# Editing an antibody Fv against a bacterial HPr family phosphocarrier protein

Target, a bacterial HPr family phosphocarrier protein: MECEVTVTILNRLGLHARPACRFAQKASEFNADVWLVKDGKRVDGKNILEILTFACPCGSILKVVADGIDADRAVTDLRTLVENRFGELD

Starting Fv, with heavy (HC) and light (LC) chains each numbered sequentially: VH: QVQLVQSGAEVKKPGSSVKVSCKASGGSINIYEYSWVRQAPGQGLEWMGGISRRDGTINYAQKFQGRVTITADESTSTAYMELSSLRSEDTAVYYCARSLHKFVVLSPLAIWGQGTMVTVSS VL: DIQMTQSPSTLSASVGDRVTITCRASQSINKYLAWYQQKPGKAPKLLIYKASKLQSGVPSRFSGSGSGTEFTLTISSLQPDDFATYYCQQYNIFPLTFGGGTKVEIK

Here is the predicted structure of the unmutated complex.
């Protein structure tokens, strides 16, 4: 099962080390493969080092893609994490 | 079942251009990434470039930059590769191939066309 | 560009043999490696992706392993249908690049 959602990075500082870590930790809870896709690039959503190569300042639009048995839950929960600013206040 | 059907064999003179078509039956040209790969007689596989209409990106191998143009037509579900300034070294079978994953760029190549032989001779 | 080096270039084997083909990348490609099989006059066929995932319809005697820069394709018990040329390919970054191929021949 392949699922995708489009998300916008809302954190003032963008997808920096702390949000990248939280994303990778949350994505790793799922059996599905997870990717972040932007501007013709793709990174492993479970790999913090790959995520950190992804330049995503505040306002960046990107896709969260999942493929696997729990892909629907994965994209839903990861979208919620991004929309909640990865638990950051600003 | 998705099939990629390529245009027929071509014989070309040096200095000319060739345009090979790749029609995708049963699949959307807009969802998947489509690549062009060539193979000279007795040689290995060489990626030339690819197009992802969904991401709005086209990528070329540097060896072909400036000589290759890859396009796609949504209305006919057909991808195209045009190679200009042909030389005898461009004699090869040219394959189109569709990505495995429909939402991701940089994917393995799951579905291949039958190949188009292009012969460049004087 | 990422260089992909396959070894051996040619391999002679008998039906029933365990065959191992090696592919090395010039820099880390994580697990973004595919293996293809090609028979003369035919298009390549995807066997394995993400280093170890078997494509639908591919026999279970094929397996893949590795990450980073070192990868292997293993055929646990070679069958007559397996005499072909095998290519590795990285898809971690553009341009996509193939190894030089390994021809598996009858001993």
């Amino acid at each position: 099962m392949e699922c995708e959602v489009t998300v916008t990075i809302l954190n003032r500082l963008g997808l920096h080390a702390r949000p990248a870590c939280r994303f990778a930790q949350k994505a790793s809870e799922f059996n599905a493969d997870v990717w972040l896709v932007k501007d013709g690039k793709r990174v492993d959503g479970k790999n913090i080092l790959e995520i950190l190569t992804f330049a995503c300042p505040c306002g960046s639009i990107l896709k969260v893609v999942a493929d696997g048995i729990d892909a629907d839950r994965a994209v839903t929960d990861l979208r919620t994490l991004v929309e909640n600013r990865f638990g950051e206040l600003d | 079942q998705v099939q990629l059907v390529q245009s027929g064999a071509e014989v070309k003179k040096p200095g000319s251009s060739v345009k090979v078509s790749c029609k995708a039956s049963g699949g959307s040209i807009n969802i998947y990434e489509y690549s062009w790969v060539r193979q000279a007689p007795g040689q290995g596989l060489e990626w030339m470039g690819g197009i992802s209409r969904r991401d709005g990106t086209i990528n070329y191998a540097q060896k072909f930059q400036g000589r290759v143009t890859i396009t796609a037509d949504e209305s006919t579900s057909t991808a195209y590769m045009e190679l200009s300034s042909l030389r005898s070294e461009d004699t090869a079978v040219y394959y189109c191939a569709r990505s495995l994953h429909k939402f991701v760029v940089l994917s393995p190549l799951a579905i291949w066309g039958q190949g188009t032989m292009v012969t460049v001779s004087s | 560009d990422i260089q992909m080096t396959q070894s051996p270039s040619t391999l002679s084997a008998s039906v029933g043999d365990r065959v191992t083909i090696t592919c090395r990348a010039s820099q880390s490609i994580n697990k973004y490696l595919a293996w293809y099989q090609q028979k003369p006059g035919k298009a390549p066929k995807l066997l394995i992706y993400k280093a170890s995932k078997l494509q639908s319809g591919v026999p279970s005697r094929f397996s893949g392993s590795g990450s980073g820069t070192e990868f292997t394709l293993t055929i646990s018990s070679l069958q007559p249908d397996d005499f072909a040329t095998y290519y590795c390919q990285q898809y971690n970054i553009f341009p996509l690049t193939f190894g030089g191929g390994t021809k598996v021949e009858i001993k």

All structures and binding effects described here come from prediction, and none has been measured.

Step 1. The binder with HC D55E is predicted to bind the target more avidly than the starting design. In CDR-H2, D55 has no consistent partner, whereas E55 forms a salt bridge with K63 on a target strand. The extra methylene presumably brings the same charge within reach of the lysine, which also lies close to the positive HC R54. In CDR-H3, HC F103 picks up a contact with target C3. The edit is kept, and this variant becomes the working design.

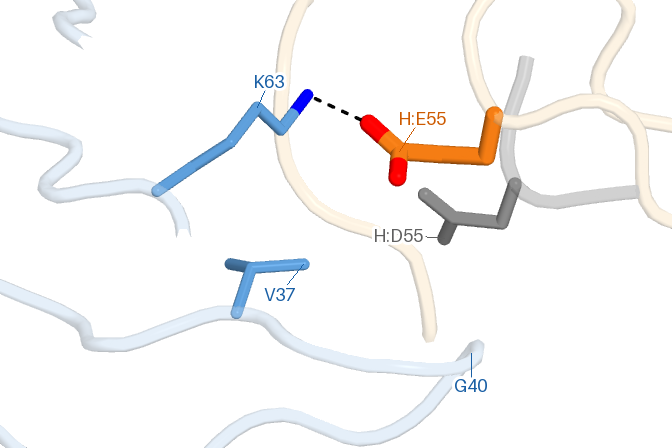
HC D55E near target V37, G40 and K63, with the old side chain in gray, the new one in orange and target residues in blue. Here and below, any dashes link polar atoms that lie close in one sampled model; the discussion ignores those that don't recur across predictions.

Step 2. Taken alone, the HC H101N variant is expected to bind far less tightly than the working design. H101, in CDR-H3, rests against W35 on a target strand, and with asparagine there the complex can no longer be modelled with confidence. Asparagine can mimic some of histidine's hydrogen bonding but has no ring to lay against the indole, which may be what matters. H101 stays.

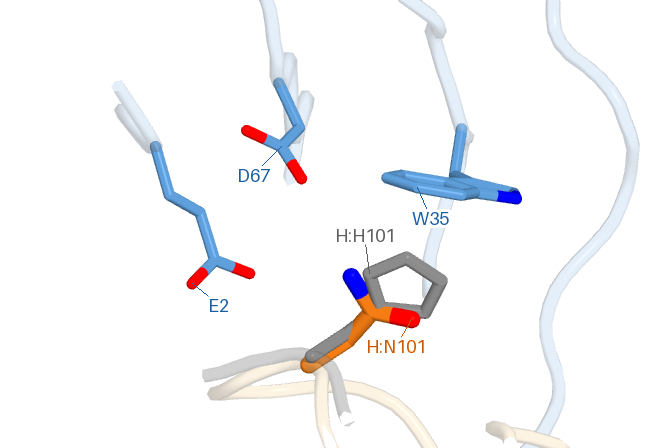
HC H101N, shown with target E2, W35 and D67.

Step 3. If LC N30R is made, predicted binding is likely to be comparable. N30, in CDR-L1, hydrogen-bonds to E50 on a target helix, while arginine lies against that glutamate and forms a salt bridge with it. This looks like an upgrade, but an ion pair has to pay for displacing water and ordering a long side chain, and the trade may simply be even. The edit is not carried forward.

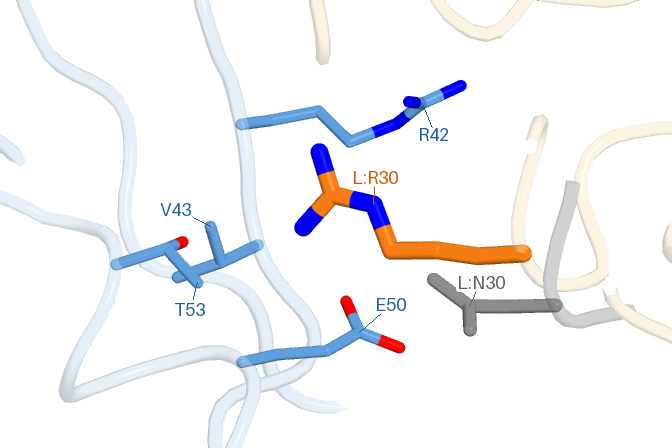
LC N30R, shown with target R42, V43, E50 and T53.

Step 4. LC Y32F, when placed in the working design, shifts predicted binding very unfavorably. This CDR-L1 tyrosine sits against target R42 and hydrogen-bonds to both target E50 and the backbone of target D44. The phenylalanine variant yields no reliable bound structure, so there are no new contacts to compare. Since only the hydroxyl is removed, I infer that its hydrogen bonds help fix the light chain on the target. Y32 is retained.

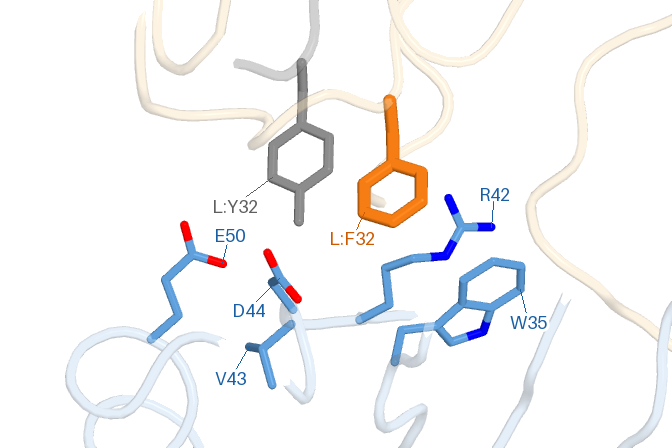
LC Y32F, shown with target W35, R42, V43, D44 and E50.

Step 5. HC H101I is a large predicted loss for binding. Once again the histidine that meets target W35 is replaced, and once again the placement of the Fv becomes uncertain. With both a polar amide and a greasy branched side chain faring so poorly, neither polarity nor hydrophobicity seems sufficient. The flat imidazole probably suits the tryptophan, although it could also be supporting the shape of CDR-H3. The working design keeps H101.

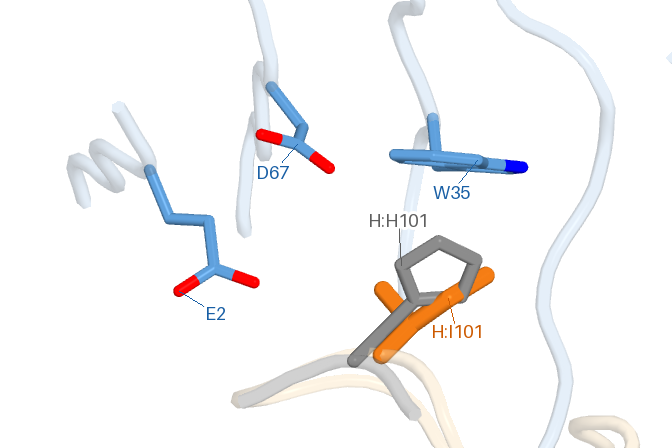
HC H101I, shown with target E2, W35 and D67.

Step 6. If HC V105P is introduced into the binder, modelled binding improves greatly. V105, in CDR-H3, touches the target's loop residue G40 and the adjoining K41. Proline keeps both and adds target V37 and R42. Its compact ring appears to fit this stretch well, and its restricted backbone may hold CDR-H3 in the bound shape.

The effect spreads: HC F103 gains a backbone hydrogen bond to target E2, LC Y32 now leans on target E50, and LC K53 on target D33. The salt bridge between HC E55 and target K63 disappears, so the improvement does not depend on keeping it. V105P joins D55E in the working design.

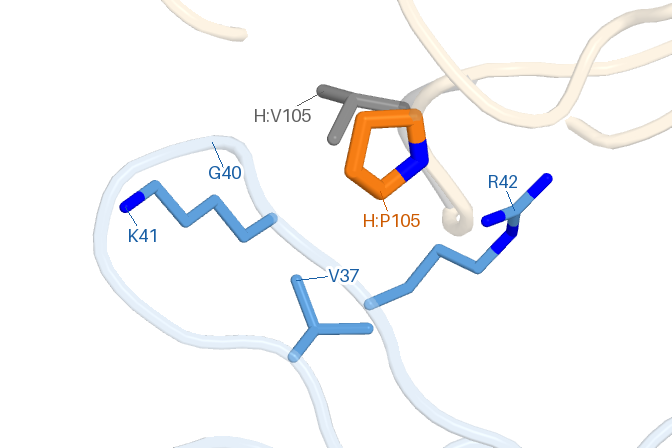
HC V105P, shown with target V37, G40, K41 and R42.

Step 7. The binder with LC Y32H should, by prediction, bind less avidly than the working design. Histidine still lies against target R42 and makes a hydrogen bond to it, but gives up the tyrosine's bond to the target D44 backbone and all its contact with target E50. LC N30 gains a hydrogen bond to that glutamate, evidently without making up the difference. Together with the phenylalanine result, this suggests the site needs a polar group at the full reach of tyrosine. The edit is dropped.

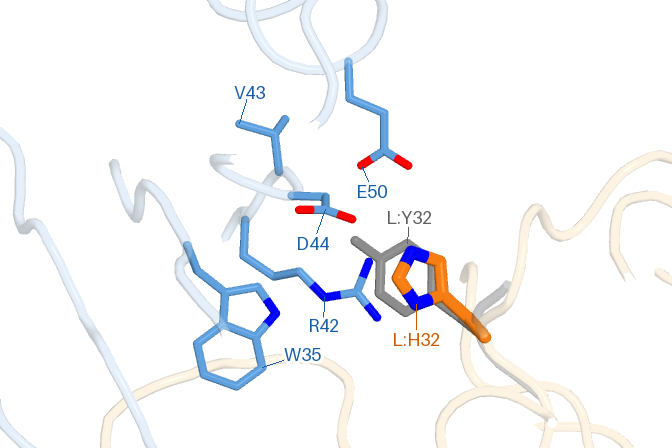
LC Y32H, shown with target W35, R42, V43, D44 and E50.

Step 8. On its own, the HC F103E variant may well bind less tightly in the model. F103 covers target E2, C3, E4 and V65, all on strands. Glutamate preserves the backbone hydrogen bond to E2, still touches E4 and V65, and forms a salt bridge with target K63. However, it loses the packing on E2 and C3 and puts a negative charge beside E4. Repulsion and the loss of nonpolar cover probably outweigh the new ion pair, and F103 remains.

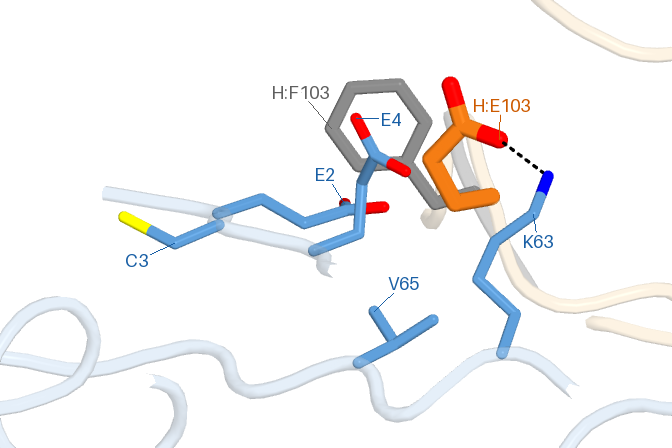
HC F103E, shown with target E2, C3, E4, K63 and V65.

Step 9. If HC F103L is made, computed binding is likely to be much the same. Leucine reproduces the phenylalanine's contacts with target E2, C3, E4 and V65, along with the backbone hydrogen bond to E2. Elsewhere, LC N30 comes to rest against target E50. Read alongside the glutamate variant, this suggests that the patch wants nonpolar bulk and does not require an aromatic ring. With nothing gained overall, the working design keeps F103.

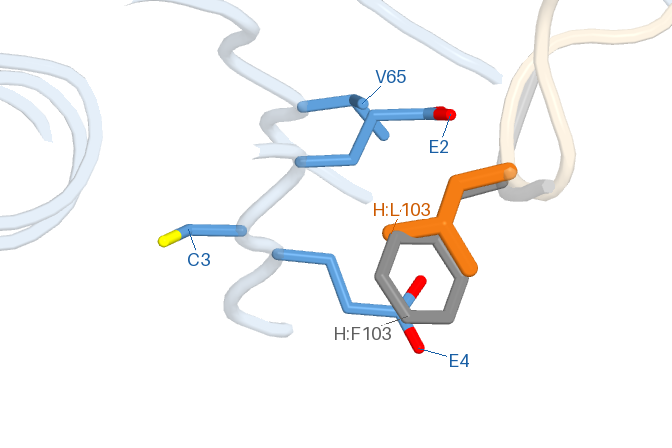
HC F103L, shown with target E2, C3, E4 and V65.

Step 10. HC L106I, when placed in the working design, favorably shifts predicted binding. Both residues hydrogen-bond to target R42 through the CDR-H3 backbone, and isoleucine actually loses the leucine's packing against that arginine. The contacts therefore do not explain the gain. One possibility is that a beta-branched side chain next to HC P105 steadies the backbone that makes the bond. L106I is carried forward with D55E and V105P.

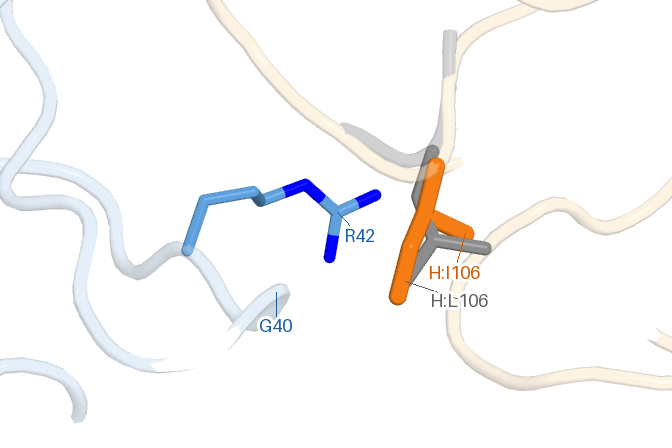
HC L106I, shown with target G40 and R42.

Step 11. HC V104L is predicted to be binding-neutral. V104, in CDR-H3, sits among target W35, R42 and V65, and leucine holds on to W35 and V65 only. HC I106 now packs against R42 but loses its backbone hydrogen bond to it. HC H101 also leaves target W35, and LC Y32 loses its hydrogen bond to target E50. The contacts do not show why so much rearrangement costs so little. The edit is not adopted.

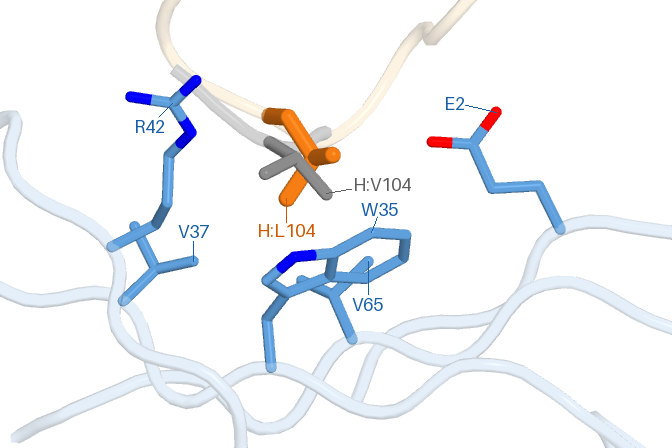
HC V104L, shown with target E2, W35, V37, R42 and V65.

Step 12. If LC N30K is introduced into the binder, binding is expected to stay about the same. In the current working design N30 simply rests against target E50, and lysine does likewise without forming a salt bridge. Neither arginine nor lysine has helped here, so the position seems tolerant, with little to gain from a positive charge despite the nearby acid. N30 is left in place.

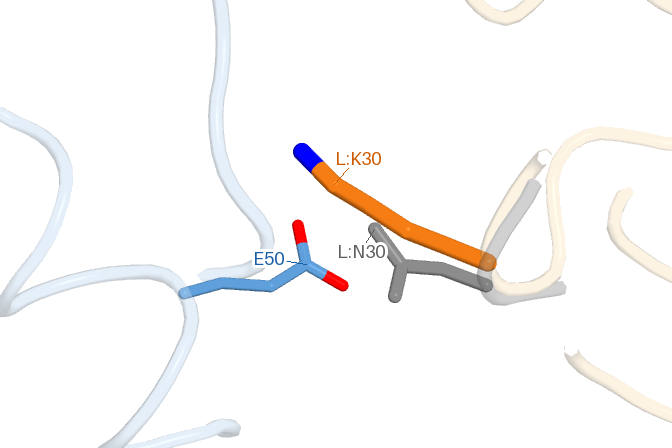
LC N30K, shown with target E50.

Step 13. The binder with HC R54L is predicted to bind less avidly than the working design. R54, in CDR-H2, forms a salt bridge with target E4 while sitting close to the like charge of target K63. Leucine removes both interactions and only grazes K63. Around target W35, HC H101 loses contact while LC Y32 and LC K50 gain it. The simplest reading is that the bridge to E4 is worth more than relief from the lysine's repulsion. R54 stays.

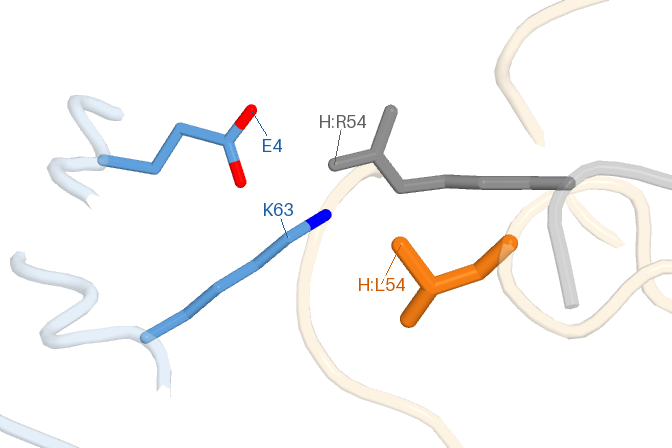
HC R54L, shown with target E4 and K63.

Step 14. Taken alone, the HC V104I variant may well bind less tightly, according to the prediction. Isoleucine touches the same target residues as valine, namely W35, R42 and V65. HC I106 gains packing against R42, and HC H101 loses it against W35. Leucine displaced H101 too without a net penalty, so neither that loss nor added size accounts for the result. The particular shape of isoleucine may fit less well, but the contacts leave this open. V104 is retained.

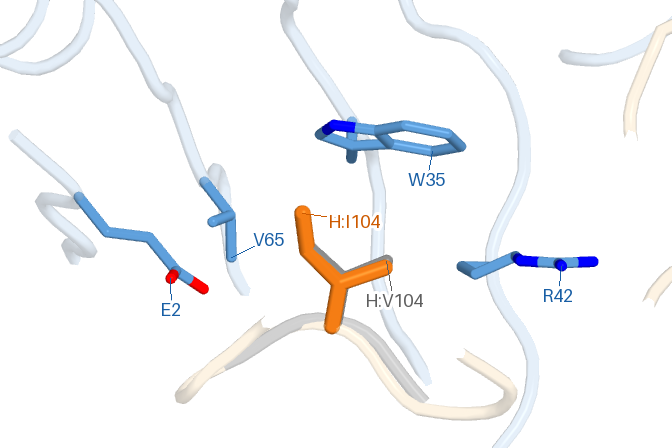
HC V104I, shown with target E2, W35, R42 and V65.

Step 15. If HC I106M is made, modelled binding is likely to be poorer. Methionine keeps the backbone hydrogen bond to target R42, while HC H101 loses target W35 and LC Y32 and LC K50 move onto it. Leucine, isoleucine and methionine all make the same bond, so their differences are presumably indirect. The flexible, unbranched methionine may brace the loop less well than isoleucine. The edit is set aside.

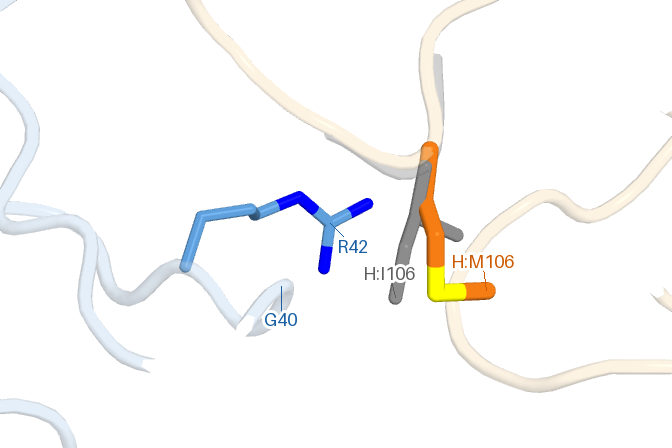
HC I106M, shown with target G40 and R42.

The best design overall carries HC D55E+V105P+L106I. It is predicted to bind far better than the starting Fv, and its interface is modelled with confidence.

Final sequence: VH: QVQLVQSGAEVKKPGSSVKVSCKASGGSINIYEYSWVRQAPGQGLEWMGGISRREGTINYAQKFQGRVTITADESTSTAYMELSSLRSEDTAVYYCARSLHKFVPISPLAIWGQGTMVTVSS VL: DIQMTQSPSTLSASVGDRVTITCRASQSINKYLAWYQQKPGKAPKLLIYKASKLQSGVPSRFSGSGSGTEFTLTISSLQPDDFATYYCQQYNIFPLTFGGGTKVEIK

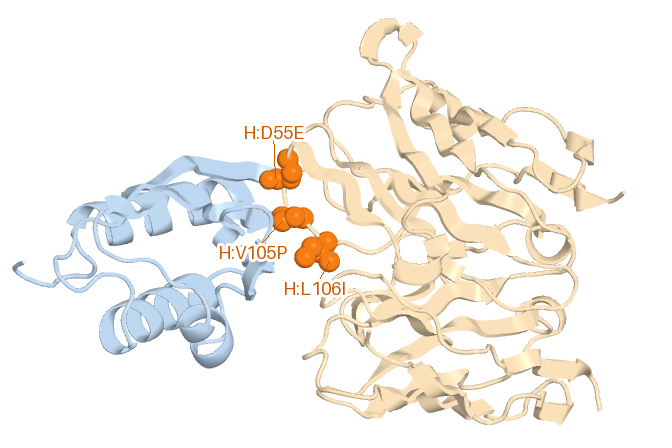
The whole final complex, with the target in pale blue, the binder in pale orange and the side chains that differ from the start as orange spheres.

For this target, the predictions favor a CDR-H3 fitted closely to the strands. That means histidine at HC 101 by target W35, a bulky nonpolar residue such as phenylalanine or leucine at HC 103 over target E2, C3, E4 and V65, and valine at HC 104, where leucine is also tolerated. Proline at HC 105, against target V37, G40, K41 and R42, gives the largest predicted gain, and isoleucine is preferred at HC 106. Target R42 is a hub, taking hydrogen bonds from the backbones of HC I106, LC Y91 and LC N92 in the final model.

Around that core, the predictions favor tyrosine at LC 32, bonding to target E50 and the D44 backbone, and arginine at HC 54, paired with target E4. Glutamate is preferred to aspartate at HC 55, though its salt bridge does not persist. LC K50 and LC K53 end up paired with target D44 and D33 respectively, but neither was varied.

The predictions argue most strongly against asparagine or isoleucine at HC 101 and phenylalanine at LC 32. They also disfavor histidine at LC 32, leucine at HC 54, glutamate at HC 103, isoleucine at HC 104 and methionine at HC 106. A positive charge at LC 30 is tolerated but brings no predicted benefit.